A nanobody against the growth inhibitor PemK: fifteen trials at one interface

Target, growth inhibitor PemK (Parcubacteria group): MRKAVNVPNEQDFAMWNNQKINIHSHITRNFYKVREIRWCALGVNIRYEQNGKGGTHQRPVIIFRGFSKEVCWILPLTTSIKKNPYHKLIGVVEGKVSYVILSQIRLIDTKRLNTKIGIISEDMFNEIRKAIRDLI
Starting design, a nanobody: QVKLEESGGGLVQAGRSLRLSCAASEHSSNILVLGWFRQAPGKERESVAVINLYIPGTSYADSVKGRFTISRDNAKKTLYLQMNSLKPEDTAVYYCAALYRSTGEWGSWGQGTQVTVSS

Predicted starting complex, target first:
């Protein structure tokens, strides 16, 4: 009997590895700006680390800090209704009430970034920045 | 809490249009999303259209996409719902509401405005 926890299986990891190789070797880098909401190939990760969804292993993220054309920090979004002190409500994204996950800030190569969903207001971004600061 | 008051409902023939208004008593930075909901007799209240205030975008129920348009006039503190190509199944009481950042819950529900679409 399968576990009650939704945990990626070996096939999910294998599919992601192939996608990761393609991103590494072939995908052309897109321009990005801080405060954008983007689809992002987060992939398949370990346990409670945030995964991408579906066969493409993608999830919306907020671009939090840019360091170069190649490297930035992002914050993943979730639609989980589970109460969590590290989830901050931001609005409705892709038709679902959505939260930014403050505790899962992550460095990525910008080749992982895909379609732009939009850009959040400076006011909301400043709130997120303050919330991150309050964690440290 | 902000008070919201709906208006613009009425009896209308199928295929015609109506525009609903929702007047807000004041501005509030605690509101993240404004939305229109509807409740038909014997059914649960459902989301119709929402508009974000601090992130981009609007969202619509599948049953109204392409027919309904949500918009807002910030200066007048008024939320609108333009309803085109109305169908009998759009008959319902329409409510506006606000999603509050502090609670994560929809609130400030108005009294509602009746929309009745006849064949």
């Amino acid at each position: 009997m399968r576990k009650a926890v939704n945990v990626p299986n070996e096939q999910d990891f294998a599919m992601w590895n192939n996608q990761k190789i393609n991103i590494h070797s072939h995908i052309t880098r897109n321009f990005y700006k801080v405060r954008e909401i983007r689809w992002c190939a987060l992939g398949v990760n370990i346990r409670y680390e945030q995964n991408g969804k579906g066969g493409t292993h993608q999830r919306p993220v907020i671009i939090f800090r840019g360091f170069s054309k190649e490297v930035c920090w992002i914050l993943p979004l979730t639609t989980s209704i589970k109460k969590n002190p590290y989830h901050k409500l931001i609005g409705v994204v892709e038709g679902k009430v959505s939260y930014v996950i403050l505790s899962q800030i992550r460095l990525i190569d910008t080749k992982r970034l895909n379609t732009k969903i939009g850009i959040i207001s400076e006011d909301m971004f400043n709130e997120i920045r303050k919330a991150i600061r309050d964690l440290i | 809490q902000v008070k919201l008051e709906e208006s613009g409902g009425g009896l209308v023939q199928a295929g015609r249009s109506l525009r609903l208004s929702c007047a807000a008593s004041e501005h509030s930075s605690n509101i993240l999303v404004l939305g229109w909901f509807r409740q038909a007799p014997g059914k649960e209240r459902e989301s119709v259209a929402v508009i974000n205030l601090y992130i981009p975008g609007t969202s619509y129920a599948d049953s109204v996409k392409g027919r309904f348009t949500i918009s807002r006039d910030n200066a007048k503190k008024t939320l609108y719902l333009q309803m085109n190509s109305l169908k009998p199944e759009d008959t319902a009481v329409y409510y506006c509401a606000a999603l509050y950042r502090s609670t994560g819950e929809w609130g400030s529900w108005g009294q509602g405005t009746q929309v009745t679409v006849s064949s």

Residues are numbered sequentially along each chain as shown, not by an antibody scheme. No laboratory binding data enter here: the structures and the outcomes alike are computed.

The site on PemK combines a greasy strand (L89, I90, G91, V92), a second stretch running from G118 to S121, and a helix offering D123, M124 and E127. In the starting model, binder residues L32 and V33 in CDR1 lie against the first strand. In CDR2, V50 and N52 meet V92, while Y54, I55 and P56 run along the second stretch, with Y54 also reaching the helix. In CDR3, L99 touches L89 and V97, and R101 forms a salt bridge with E127 despite having K88, a like charge, nearby. The starting design is the first baseline; a change that comes out ahead is carried into the next one.

1. Trial 1 pairs a CDR2 change with a CDR3 change, I55L + Y100P. How does the pair fare against the baseline?
Prediction: it comes out behind, and the baseline stays. Binder residue 55 rests on target I90, G91 and I120 both before and after, and residue 100 only grazes L89 in either form. The contacts therefore do not explain the loss, and the pair does not show which change is responsible.

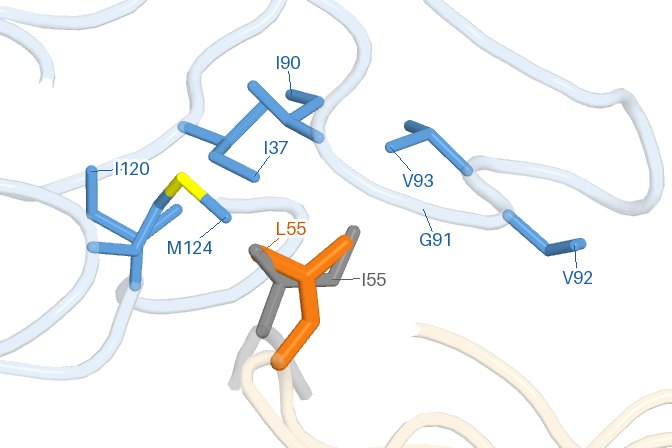
Close-up of I55L, with the old side chain gray, the new one orange and the target's residues, including I90, G91 and I120, blue. These views use one predicted model apiece and draw its polar contacts as dashes; a bond that most other predictions lack is treated as absent in the text.

2. Trial 2 changes two neighbours in CDR2, Y54S + I55V. Is a smaller side chain at both positions tolerated?
Prediction: the pair is strongly harmful, and the baseline stays. Y54 in the binder touches target D123 and M124; S54 keeps the backbone hydrogen bonds to S121 but loses D123. V55 keeps I90 and I120 but loses G91. A likely reason is that the smaller side chains cover less of the target, though the two effects cannot be separated.

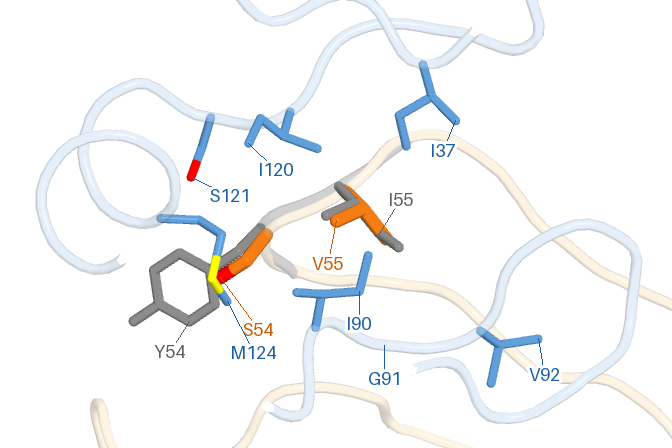
Close-up of Y54S and I55V beside target residues I90, G91, I120, S121 and M124.

3. Trial 3 takes V33E in CDR1 together with V50L in CDR2. What happens when one valine becomes acidic and the other grows?
Prediction: binding is sharply reduced, and the baseline stays. Both valines sit against target V92, and V33 also covers G91. The model of the variant is too uncertain for its new contacts to be read. A negative charge facing this greasy strand probably fits poorly, but V50L may share the blame.

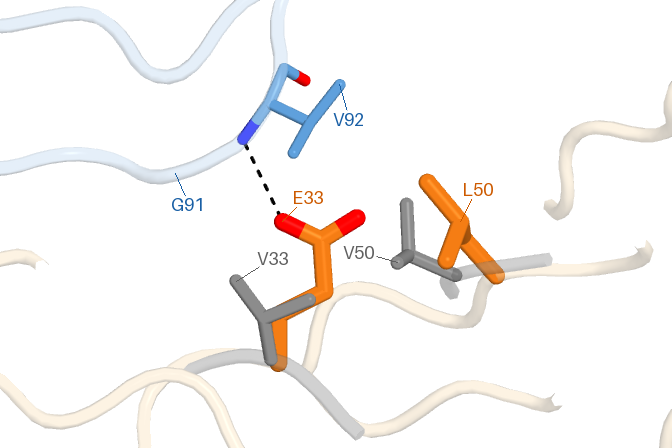
Close-up of V33E and V50L beside target residues G91 and V92.

4. Trial 4 joins Y54T in CDR2 to R101Y in CDR3. Can the binder do without both original side chains?
Prediction: affinity falls steeply, and the baseline stays. The original Y54 touches D123 and M124, and R101 pairs with the opposite charge of E127. The variant has no trustworthy placement, so no replacement contacts can be named. Losing the positive charge opposite E127 is one plausible cost; losing the tyrosine ring is another.

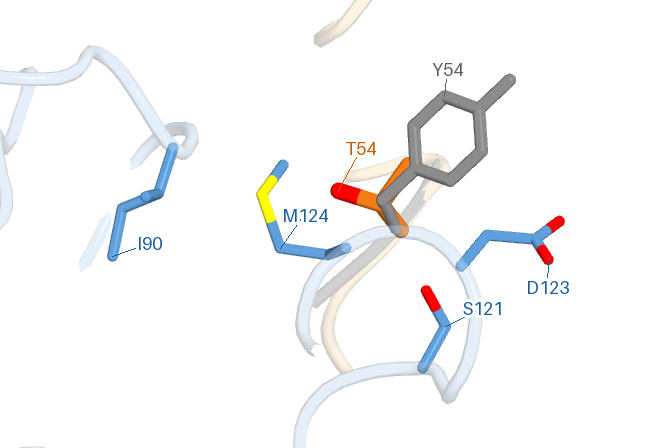
Close-up of Y54T, laid onto the earlier design's pose, beside target residues I90, S121, D123 and M124.

5. Trial 5 makes two changes in CDR3, G104D + G107S. Does adding a charge and a small polar group matter here?
Prediction: the pair is helpful, and it enters the baseline. G104 merely brushes target L89, whereas D104 forms a salt bridge with K83, hydrogen-bonds to Y99 and rests against it. Residue 107 has no lasting target contact in either form. The opposite charges of D104 and K83 suggest a reason, although G107S was not tested separately.

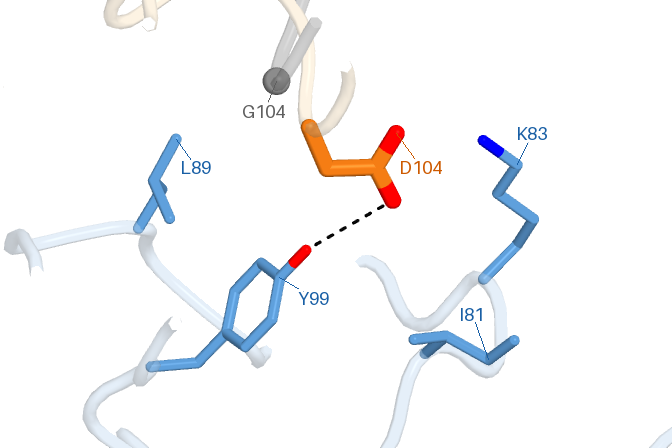
Close-up of G104D beside target residues I81, K83, L89 and Y99.

6. Trial 6 makes a single CDR2 change on the new baseline, P56D. What does an acidic residue do in place of this proline?
Prediction: the design comes out ahead, and P56D joins the baseline. P56 lies against target G118, I119 and I120. D56 keeps the first two and adds hydrogen bonds with the backbone of I119, one through its own backbone and one through its side chain. Nearby, I55 gains I37, while Y54 loses one of its backbone hydrogen bonds to S121. The added polar contacts probably outweigh that loss.

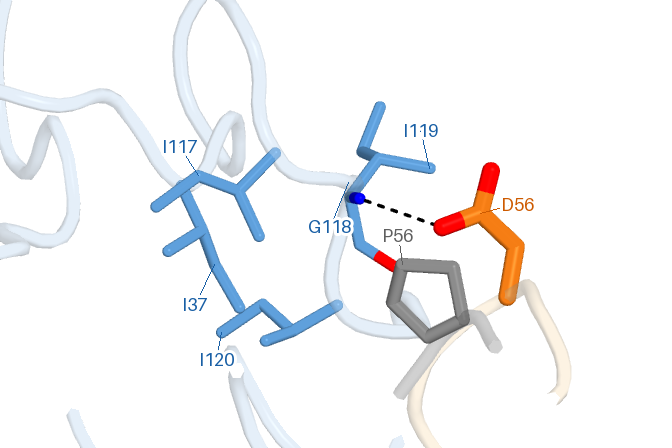
Close-up of P56D beside target residues I37, I117, G118, I119 and I120.

7. Trial 7 combines V33T in CDR1 with R101G in CDR3. Can a more polar residue 33 and a bare residue 101 hold the interface?
Prediction: the pair is severely harmful, and the baseline stays. T33 keeps V92 but gives up G91. G101 has no side chain to pair with E127 and only skims L89, and Y54 loses D123 as well. The missing salt bridge is a likely contributor, but V33T is not cleared.

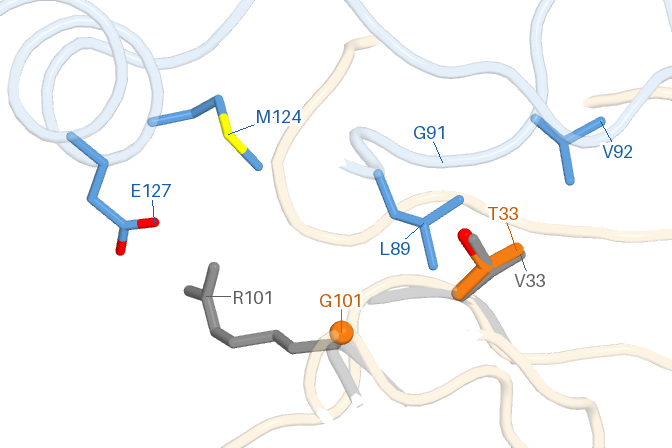
Close-up of V33T and R101G beside target residues L89, G91, V92, M124 and E127.

8. Trial 8 brings I55L back, now with R101H. Does histidine stand in for arginine?
Prediction: affinity falls, though not drastically, and the baseline stays. L55 loses I37 but keeps I90, G91 and I120. H101 has only glancing contact with L89, M124 and E127 where R101 had a salt bridge. Y54 regains a backbone hydrogen bond to S121, which does not rescue the pair. Histidine is less reliably charged than arginine, which may explain part of the loss.

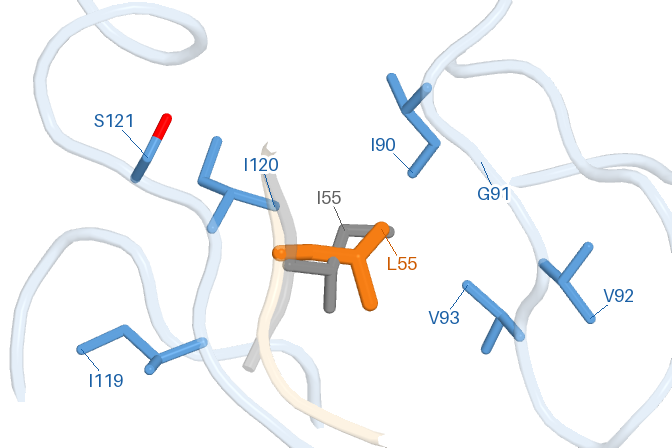
Close-up of I55L beside target residues I90, G91, V92, V93, I119, I120 and S121.

9. Trial 9 is one change in CDR1, V33L. Is there room for a larger greasy side chain?
Prediction: binding is greatly reduced, and the baseline stays. V33 sits on target G91 and V92; with L33, the model no longer settles on a dependable arrangement. Since leucine is just as greasy as valine, its extra size is the likelier problem.

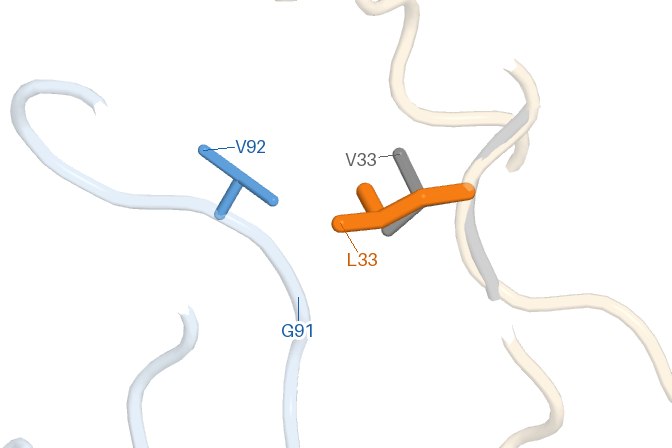
Close-up of V33L, laid onto the earlier design's pose, beside target residues G91 and V92.

10. Trial 10 tests Y54L alone in CDR2. Can a greasy side chain without a ring replace the tyrosine?
Prediction: the change is very harmful, and the baseline stays. L54 still touches M124 and even gains a backbone hydrogen bond to S121, but it loses D123. Around it, I55 loses G91, and the side chain of D56 loses its hydrogen bond to the backbone of I119. With no partner change to blame, this suggests that the larger aromatic side chain matters here.

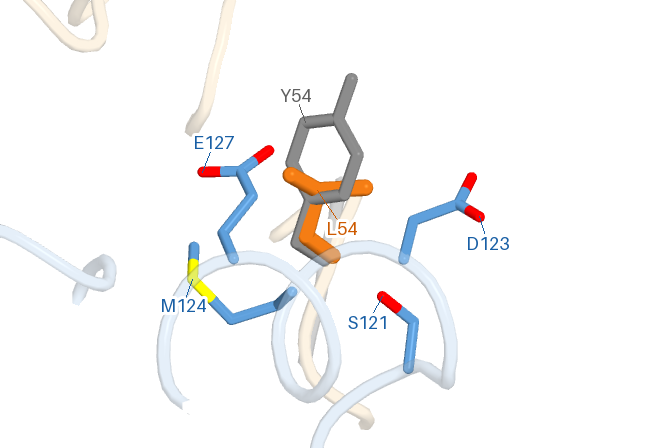
Close-up of Y54L beside target residues S121, D123, M124 and E127.

11. Trial 11 pairs V33A in CDR1 with T103S in CDR3. What follows when both side chains shrink?
Prediction: the pair is helpful and becomes part of the baseline. A33 has only slight contact with V92, and residue 103 grazes L89 before and after. Elsewhere, L99 gains G91 and W106 gains V92, while D56 loses its side-chain hydrogen bond to I119. A smaller residue 33 may let the CDR3 side chains come closer, but T103S came along too.

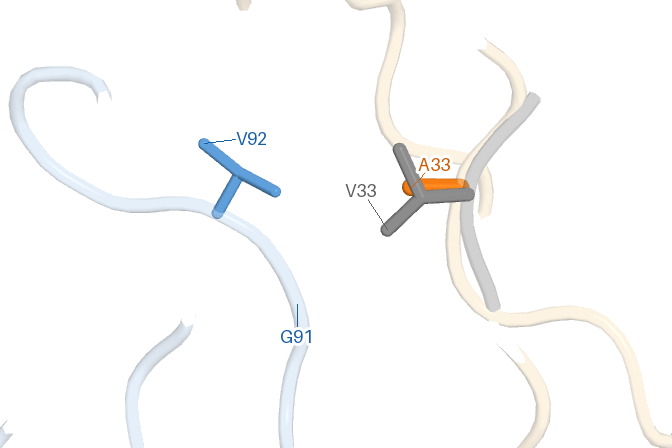
Close-up of V33A beside target residues G91 and V92.

12. Trial 12 changes two CDR2 residues, N52L + D56T. Can these polar positions be altered together?
Prediction: the pair comes out far behind, and the baseline stays. The side chain of N52 hydrogen-bonds to the backbone of V92, and D56 pairs through its backbone with I119. No firm pose emerges for the variant. Leucine cannot make a side-chain hydrogen bond, a probable cost, but the share due to D56T is unknown.

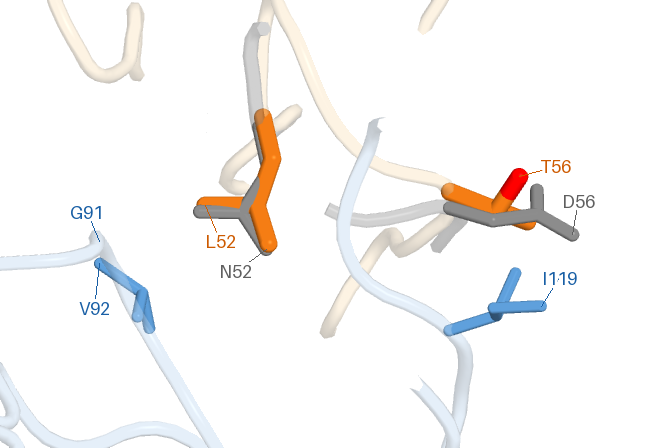
Close-up of N52L and D56T, laid onto the earlier design's pose, beside target residues G91, V92 and I119.

13. Trial 13 combines Y54I in CDR2 with R101N in CDR3. Do these two replacements keep the helix engaged?
Prediction: affinity drops heavily, and the baseline stays. I54 keeps M124 and its backbone bonding to S121 but loses D123. N101, which is uncharged, loses the salt bridge to E127 and scarcely meets L89. L32 gains G91, evidently too little to compensate. Weaker engagement of the helix fits the result, without showing which change costs more.

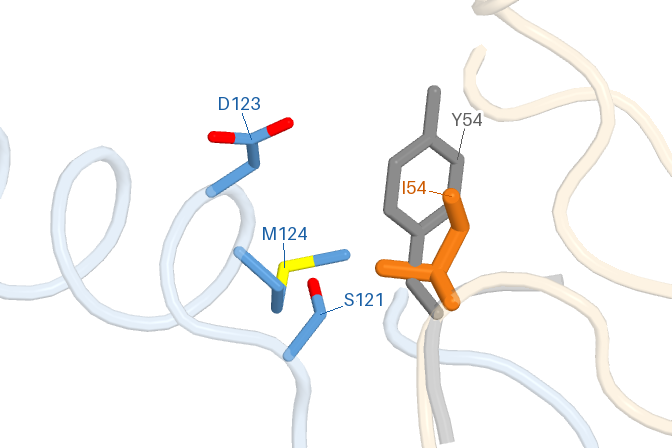
Close-up of Y54I beside target residues S121, D123 and M124.

14. Trial 14 joins S59D in CDR2 to D104L in CDR3. What if one acidic residue appears as another disappears?
Prediction: the pair is markedly harmful, and the baseline stays. D59 gains a hydrogen bond to the backbone of G95, and D56 and L99 also pick up contacts. L104, however, loses the hydrogen bond to Y99 and only lightly meets I81, K82 and Y99. Leucine's lack of a polar group probably matters, yet a cost from S59D cannot be excluded.

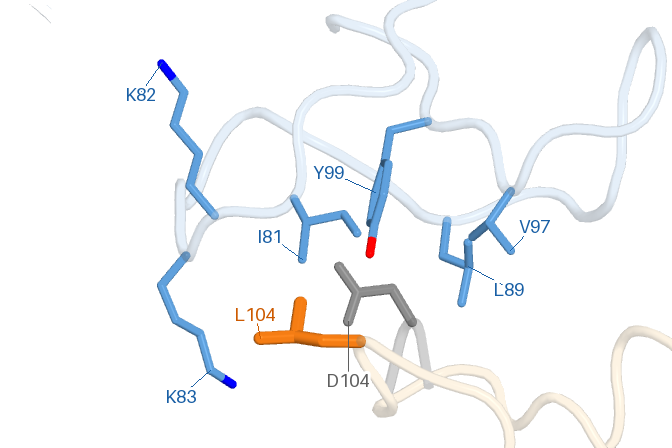
Close-up of D104L beside target residues I81, K82, K83, L89, V97 and Y99.

15. Trial 15 changes the CDR2 neighbours again, Y54L + I55F. Can an aromatic ring at 55 make up for losing the one at 54?
Prediction: the pair is harmful, and the baseline stays. L54 loses D123. F55 leaves I90 and G91 but keeps I37 and reaches V93, G118, I119 and I120, while D56 and S59 gain hydrogen bonds. The added contacts do not pay off; the missing tyrosine is a plausible reason.

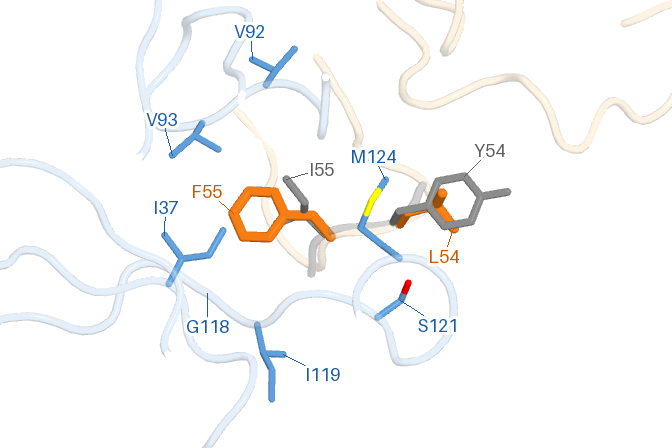
Close-up of Y54L and I55F beside target residues I37, V92, V93, G118, I119, S121 and M124.

The best design overall is the baseline set in trial 11. It carries V33A + P56D + T103S + G104D + G107S and is predicted to be far ahead of the starting design.

Final design: QVKLEESGGGLVQAGRSLRLSCAASEHSSNILALGWFRQAPGKERESVAVINLYIDGTSYADSVKGRFTISRDNAKKTLYLQMNSLKPEDTAVYYCAALYRSSDEWSSWGQGTQVTVSS

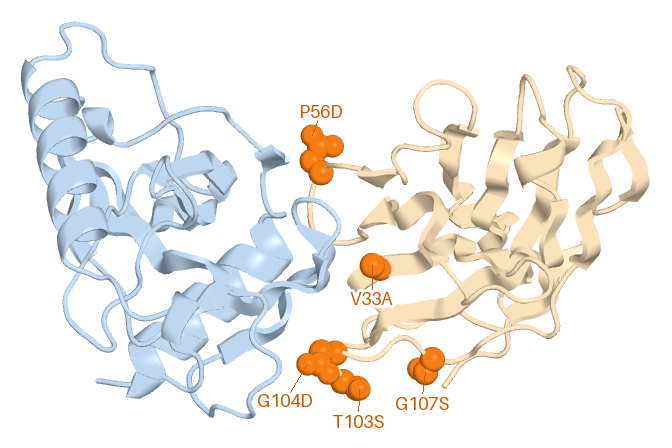
The whole final complex, with the target pale blue, the binder pale orange and the side chains that differ from the start shown as orange spheres.

What this target wants from a binder

The predictions favor greasy side chains against the L89 to V92 strand, supplied here by L32, V50, L99 and W106, with a small residue at 33. Leucine at 33 fails on its own; glutamate and threonine fail only in pairs, and alanine succeeds alongside T103S. Asparagine at 52 suits the exposed backbone of V92, although its one replacement was tested with another change.

Tyrosine at 54 has the clearest support: leucine alone is costly, and every pair that removes the tyrosine loses. Isoleucine at 55 is the safe choice, since leucine, valine and phenylalanine all lose, though always with a partner change. Aspartate at 56 beats proline by itself, next to the backbone of I119.

In CDR3, arginine at 101 answers the negative charge of E127. Glycine, histidine, asparagine and tyrosine there all lose, but never as single changes. An acidic residue at 104 suits the neighbourhood of K83 and Y99; the hydrogen bond to Y99 persists in the final model, while the salt bridge to K83 does not. The predictions advise against bulk or charge at 33, loss of the ring at 54 and loss of the positive charge at 101.